Interviewer: What is the target?

Designer: A DUF3343 domain-containing protein from Eubacteriales, possibly just one domain of it. The binder is a 90-residue minibinder.

Interviewer: These are the starting sequences.

Target: MRTCIYYTMAFKSTHYAVAAEKYLSGIINVSVMPTLRSISASCGISLRIEEEDLEKLKDALKMRPDIAENSSLYKADGENVSPIEYN

Starting binder: SIEELRELYEEYKEKADEIQDIFEKPEENAEELSEADIYFWVLVNIIKDFVEGKATKEGKEIVLNYLEEKRVEENKEVAEEVKELIKELQ

The predicted pose of the binder on its target:
Amino acid sequence: MRTCIYYTMAFKSTHYAVAAEKYLSGIINVSVMPTLRSISASCGISLRIEEEDLEKLKDALKMRPDIAENSSLYKADGENVSPIEYN
Amino acid sequence: SIEELRELYEEYKEKADEIQDIFEKPEENAEELSEADIYFWVLVNIIKDFVEGKATKEGKEIVLNYLEEKRVEENKEVAEEVKELIKELQ
């Protein structure tokens, strides 16, 4: 019934999350969200990325390997959360 | 001090858990999360990072700059306290 597909970035620590939000907010439409409880071993701050901005996200992260190497990307589809490779 | 930051974390962590509960059930309470709720949750997670020893000197400066730039009136007293306590860390 409800299928809301989006991507979420989780980070190793809060300073990576904050830096990523600042960097990406000038490039794509991102919003801060709590790290989903199904995602473990990350800090509690994540970013929501819309499905249509995924390619722009990947391109933007090429310029910031420090953020990319300390983050993980997941596809969220309702209750299903699965990791996505983008490195 | 780290002890003072831990006291803040212990004081606020229940409210942060409530915010996350609401977020993970958006179809029930999506309208109840404000910008202030999200920012408060961000503040609590920043505190948690320092308490758990995950912060670096470089990360400390990045977080302090964020706290100087981000302003949400409803959280300004909490944000200022967090900022001052982080500044005092060596």

Where is the site?

Designer: It spans a target helix carrying T14, H15, V18 and K22, strand residues V32, M33 and I45, and the neighboring P34, T35, L36, R37 and G44. Three binder helices face it. Every structure here is computed, and every verdict on binding is a prediction from the modeled interface, not a measurement.

Interviewer: How does Q20Y+V42D compare with the starting design?

Designer: It is predicted to be strongly damaging. Binder Q20, in helix 1, lies against target P34 and R37 and hydrogen-bonds to the T35 backbone, while V42, in helix 2, touches target I45. The mutant cannot be placed reliably, so its contacts are unknown. A bulky ring replacing an amide or a charge beside a hydrocarbon could each be responsible.

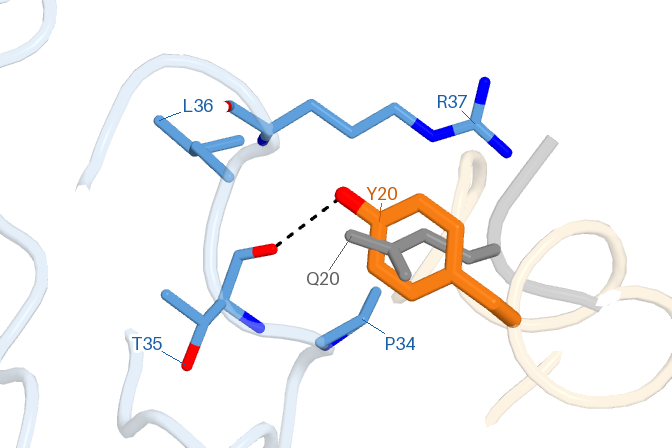
Q20Y near target P34, T35, L36 and R37, with the old side chain gray, the new one orange and target residues blue. Dashes in these pictures mark polar contacts in a single prediction; only those that persist from model to model count as bonds in the text.

Interviewer: What about W41F, in helix 2?

Designer: That is predicted to be advantageous. Tryptophan meets target P34 and G44; phenylalanine keeps both and also reaches I45. The smaller, wholly nonpolar ring may settle more easily into this patch. W41F becomes the current lead, and the following mutants build on it.

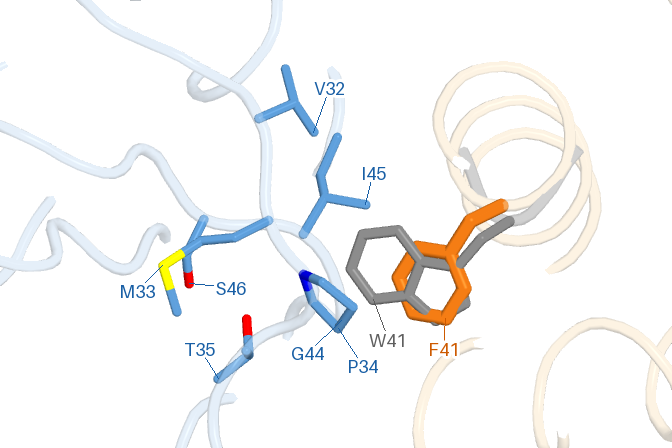
W41F among target residues including P34, G44 and I45.

Interviewer: And D17E, in helix 1?

Designer: The prediction is that it is tolerated, with no real change. Aspartate only grazes target R37, whereas the longer glutamate forms a salt bridge with it. Binder Q20 loses contact with target P34, though, which may offset the gain. The current lead stays.

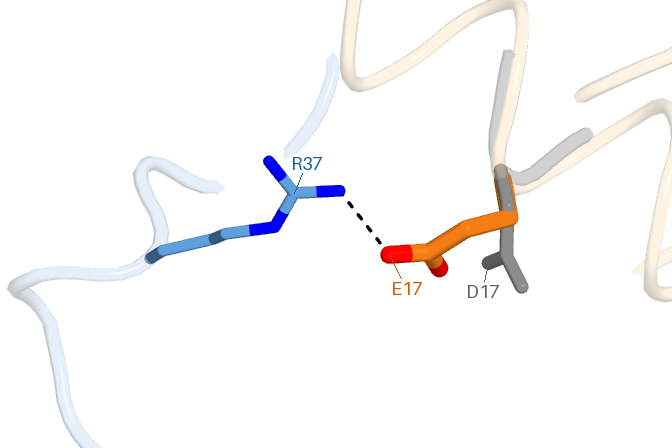
D17E beside target R37.

Interviewer: What does P26A do in the loop after helix 1?

Designer: It is predicted to be neutral. Neither proline nor alanine has a lasting contact with the target, and the loop apparently manages without proline's rigidity. It is not carried forward.

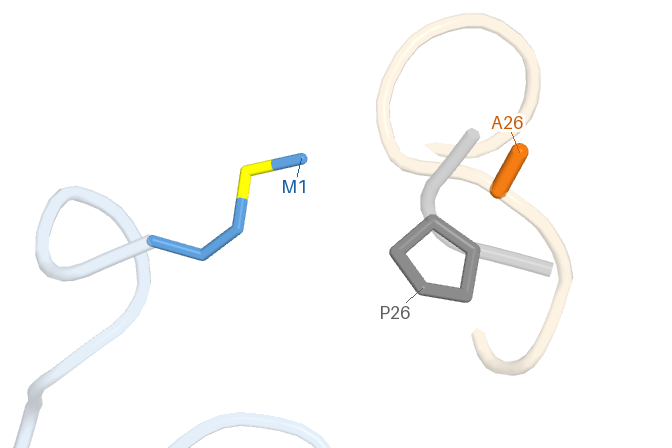
P26A with target M1.

Interviewer: How does I46Q+Y66F fare?

Designer: This pair is predicted to be severely damaging. At binder position 46, in helix 2, both side chains just brush target T14. At 66, in helix 3, both rings rest against target V18, which binder I62 now also touches. Those contacts don't explain the drop. Making position 46 polar might disturb the binder's own packing, but the lost tyrosine hydroxyl could matter too.

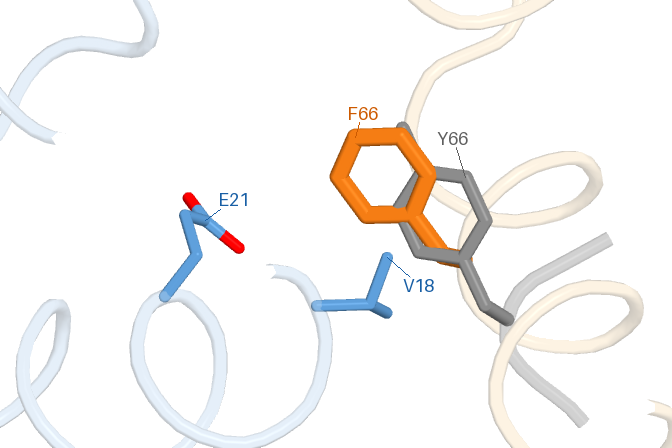
Y66F near target V18 and E21.

Interviewer: And E24R+V42E?

Designer: The predicted effect is strongly damaging. Binder E24, in helix 1, lies along target L36 and R37 and hydrogen-bonds to the R37 backbone. Arginine still touches R37, but loses the bond and brings positive charges together. Binder E42 touches target V32 and I45 while approaching the negative target E21. Repulsion at both places plausibly outweighs a new hydrogen bond from binder Y66 to that glutamate.

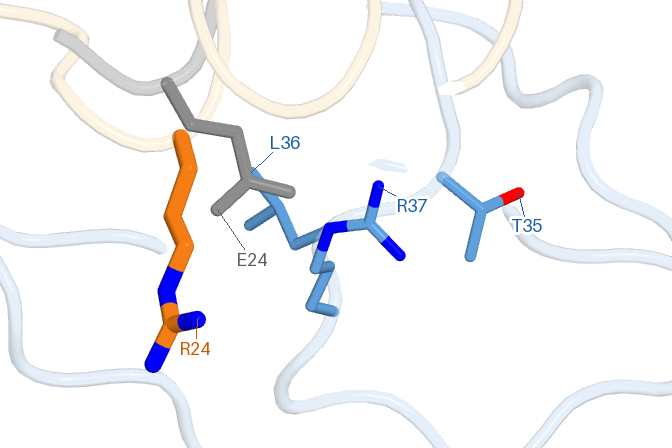
E24R near target T35, L36 and R37.

Interviewer: What happens with G59Y, in helix 3?

Designer: It is predicted to be damaging. Glycine scarcely reaches target H15. Tyrosine presses against both T14 and H15, but binder V63 loses its own contact with H15. I infer that the ring crowds a close approach between helices.

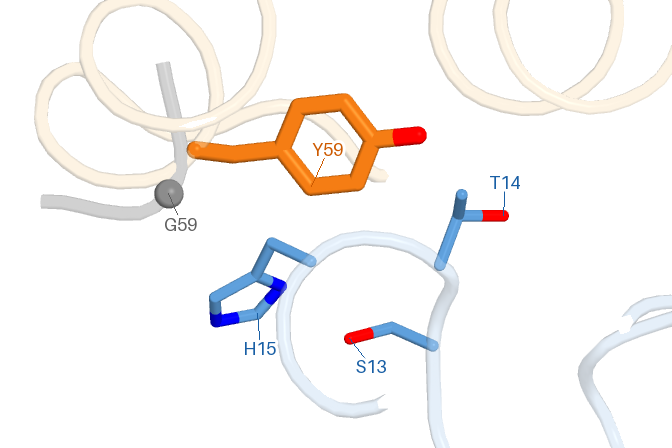
G59Y beside target S13, T14 and H15.

Interviewer: And E14D, in the binder's first helix?

Designer: Tolerated, by prediction, with nothing gained. Neither side chain engages the target steadily, and the swap preserves the charge.

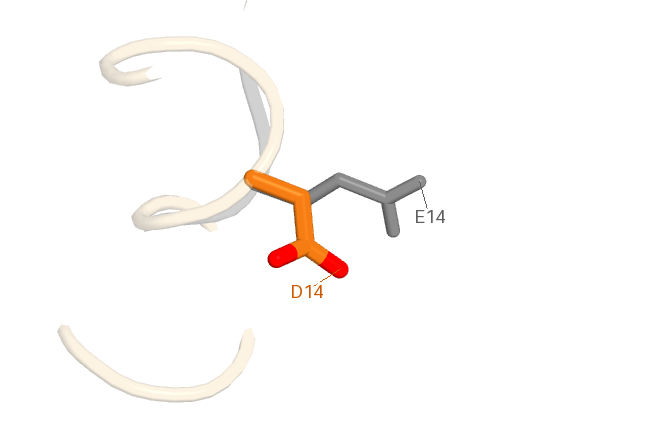
E14D, with no target residue close enough to draw.

Interviewer: What about P26F?

Designer: The models predict it to be tolerated, about level with the current lead. Even a large aromatic ring finds no steady partner on the target from this loop, so proline stays.

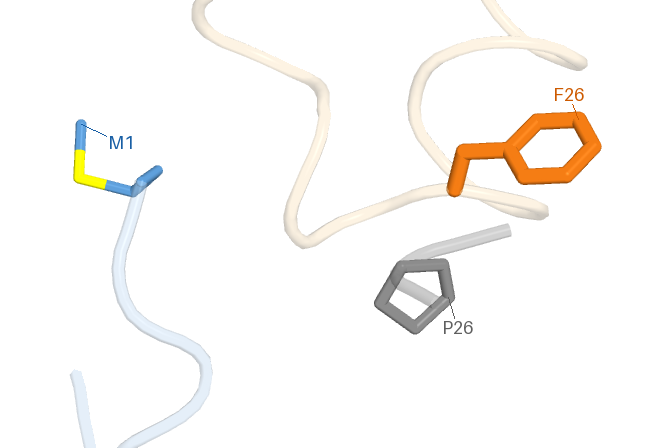
P26F with target M1.

Interviewer: How does N45T, in helix 2, turn out?

Designer: That mutation is predicted to be damaging. Binder N45 nestles against target G44 and I45 and hydrogen-bonds to the G44 backbone. Threonine keeps the packing without the bond. Its short, branched side chain may fit less well than an amide, and branching next to the backbone tends to suit helices poorly.

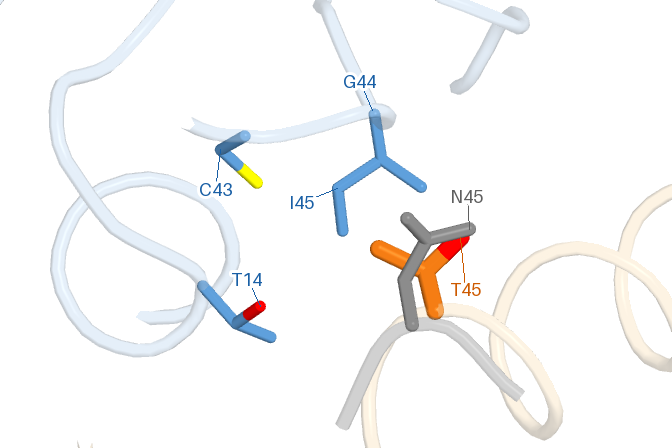
N45T near target T14, C43, G44 and I45.

Interviewer: And P26L+G59H?

Designer: Together they are predicted to be damaging. Binder L26 stays clear of the target, like proline. H59 gains packing and a hydrogen bond with target H15, yet the design suffers. Given the earlier substitutions, I suspect the bulk at 59, though this pair doesn't isolate it.

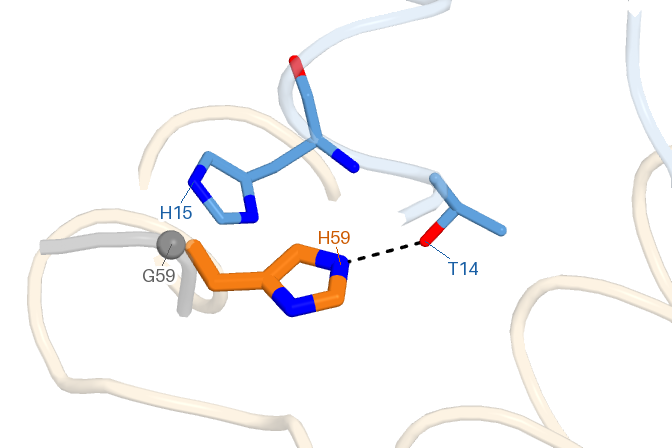
G59H beside target T14 and H15.

Interviewer: What does E24R do alone?

Designer: It is predicted to be damaging, though less so than with V42E. Here arginine has no stable target contact, so glutamate's hold on target L36 and R37 disappears. Binder L33 picks up target P34, but binder E27 comes near the like-charged target E79. An acid seems better suited to the surroundings of R37.

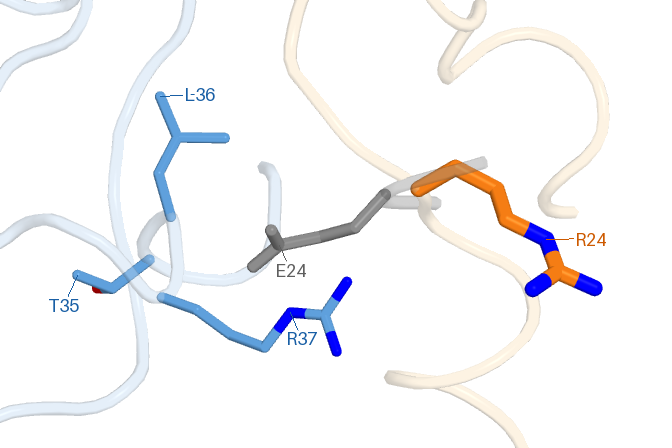
E24R on its own, near target T35, L36 and R37.

Interviewer: What about I46A?

Designer: The prediction is heavily damaging. Isoleucine's light touch on target T14 goes, and the binder shifts. Binder F41 loses target G44 and I45, and D49 loses its hydrogen bond to the T14 backbone. New contacts from binder E58 to target H15 and V18 don't compensate. I infer that isoleucine's hydrophobic bulk holds its neighbors in position, which would also fit the I46Q+Y66F result.

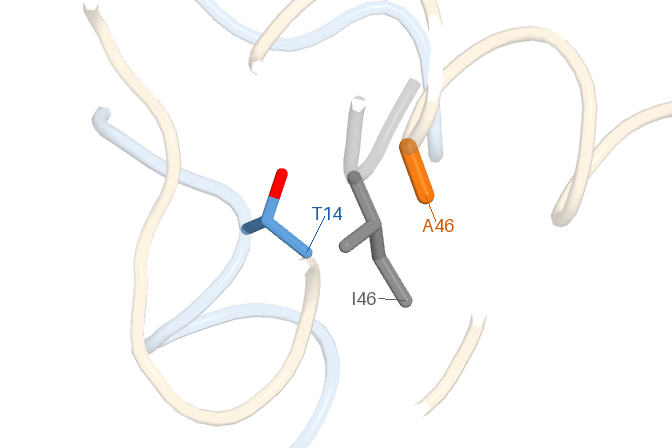
I46A beside target T14.

Interviewer: And P26S+G59S?

Designer: This mutant is predicted to be tolerated, without improving on the current lead. Binder S26 makes no regular target contact. S59 sits against target H15, while binder F41 slips off target I45. Position 59 seems to have room for a small side chain, unlike the rings.

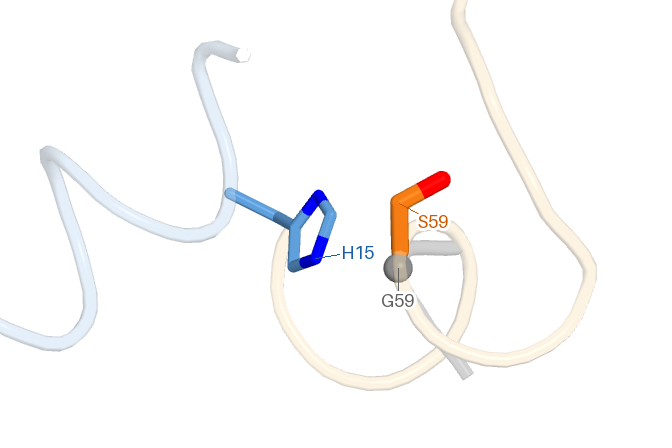
G59S beside target H15.

Interviewer: How about V42I+D49H?

Designer: It is predicted to be damaging. Binder I42 keeps target I45 and adds V32. Further along helix 2, D49 hydrogen-bonds to both the backbone and side chain of target T14, whereas histidine merely leans on it. Binder K54 also loses a hydrogen bond to the target S42 backbone. The lost polar contacts are the likelier cause, but the mutations aren't separated.

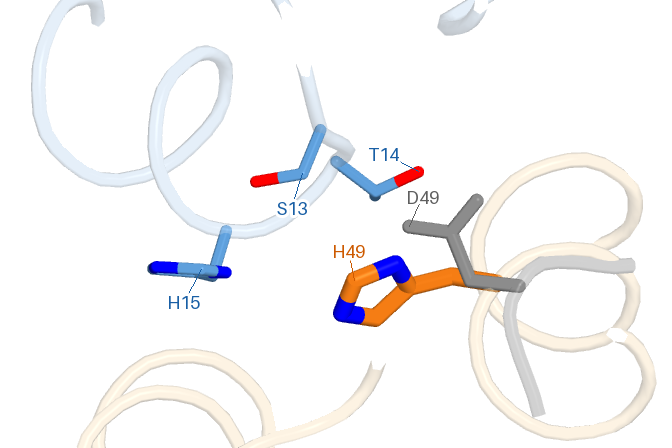
D49H near target S13, T14 and H15.

Interviewer: And D21E+D49P?

Designer: Strongly damaging is the prediction. Binder D21, in helix 1, forms a salt bridge with target R37 that glutamate fails to keep, and P49 leaves target T14 entirely. The binder moves, separating its Q20, E24 and V42 from target P34, L36 and I45, respectively. Proline cannot replace aspartate's hydrogen bonds and may distort the helix, but either mutation could contribute.

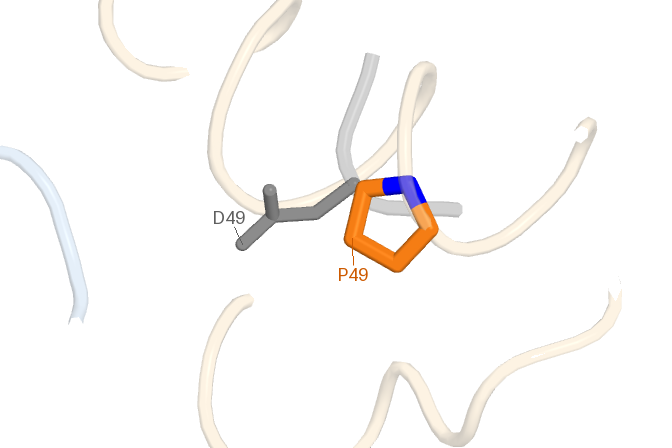
D49P, with the old binder laid onto the new pose and no target residue close enough to draw.

Interviewer: What does F23Y do in helix 1?

Designer: It is predicted to be tolerated, making little difference. Phenylalanine covers target M33, P34 and L36. Tyrosine keeps M33 and P34 but exchanges L36 for a hydrogen bond to target R48. That looks like an even trade, and F23 stays.

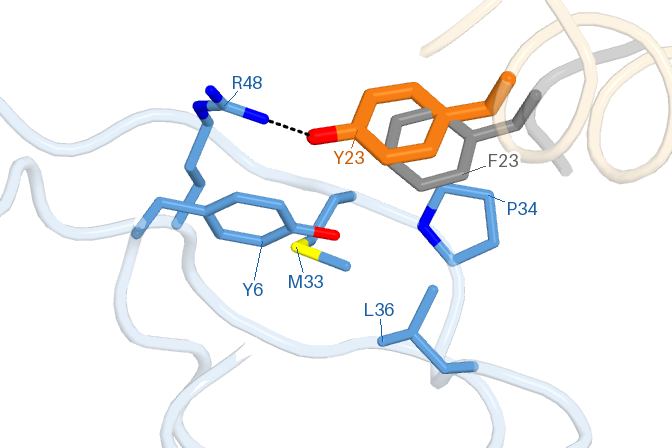
F23Y among target Y6, M33, P34, L36 and R48.

Interviewer: And S1G+N45Q?

Designer: This is predicted to be advantageous, and it becomes the current lead. Binder position 1 stays off the target either way. Q45 still lies against target G44 and I45, without asparagine's backbone hydrogen bond. Binder F41 also loses target I45, and K54 its bond to the target S42 backbone, so the contacts don't explain the gain. Glutamine's reach and preference for helices might help, though S1G may contribute. Losing that G44 bond is therefore unlikely to be the whole explanation for N45T.

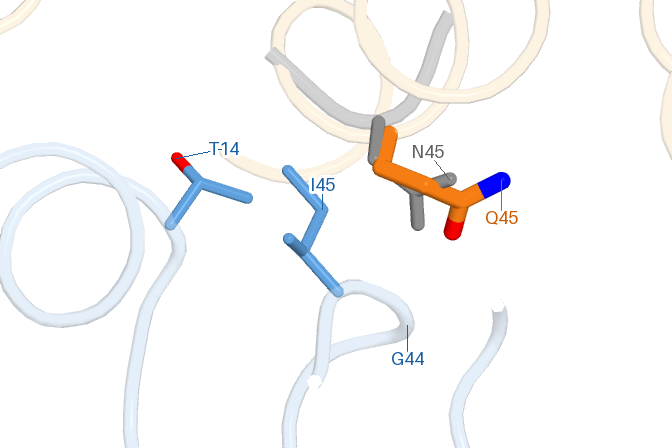
N45Q near target T14, G44 and I45.

Interviewer: Which design is best overall?

Designer: S1G+W41F+N45Q, which is predicted to be strongly advantageous relative to the start and has a confidently modeled interface.

Final binder: GIEELRELYEEYKEKADEIQDIFEKPEENAEELSEADIYFFVLVQIIKDFVEGKATKEGKEIVLNYLEEKRVEENKEVAEEVKELIKELQ

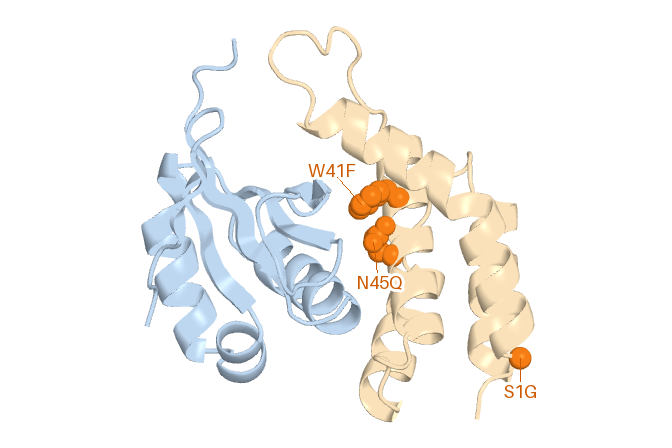
The final complex, with the target pale blue, the binder pale orange and side chains that differ from the start as orange spheres.

Interviewer: What does this target want from a binder?

Designer: Around target R37, the predictions favor keeping the binder's acidic D21 and E24 and the amide of Q20, with E24 the one tested alone. An aromatic at binder position 23, phenylalanine or tyrosine, suits target M33 and P34.

In the center, they favor phenylalanine over tryptophan at binder 41, against target P34 and G44, and glutamine at 45, supported only alongside S1G. Hydrophobic I38 and V42 cover target V32 and I45. Along the target helix, they favor keeping bulky, nonpolar I46 and hydrogen-bonding D49 by T14, and glycine or serine at binder 59 by H15. Binder I62 and V63 also meet H15, Y66 meets V18, and E69 pairs with K22, though none is changed alone.

The predictions discourage arginine at binder 24, threonine at 45, alanine at 46 and rings at 59. Acids at 42, glutamine at 46 and replacements for D49 are suspect on evidence from paired mutations. Binder positions 14, 17 and 26 accept the changes tried, and extra contacts alone do not guarantee better predicted binding.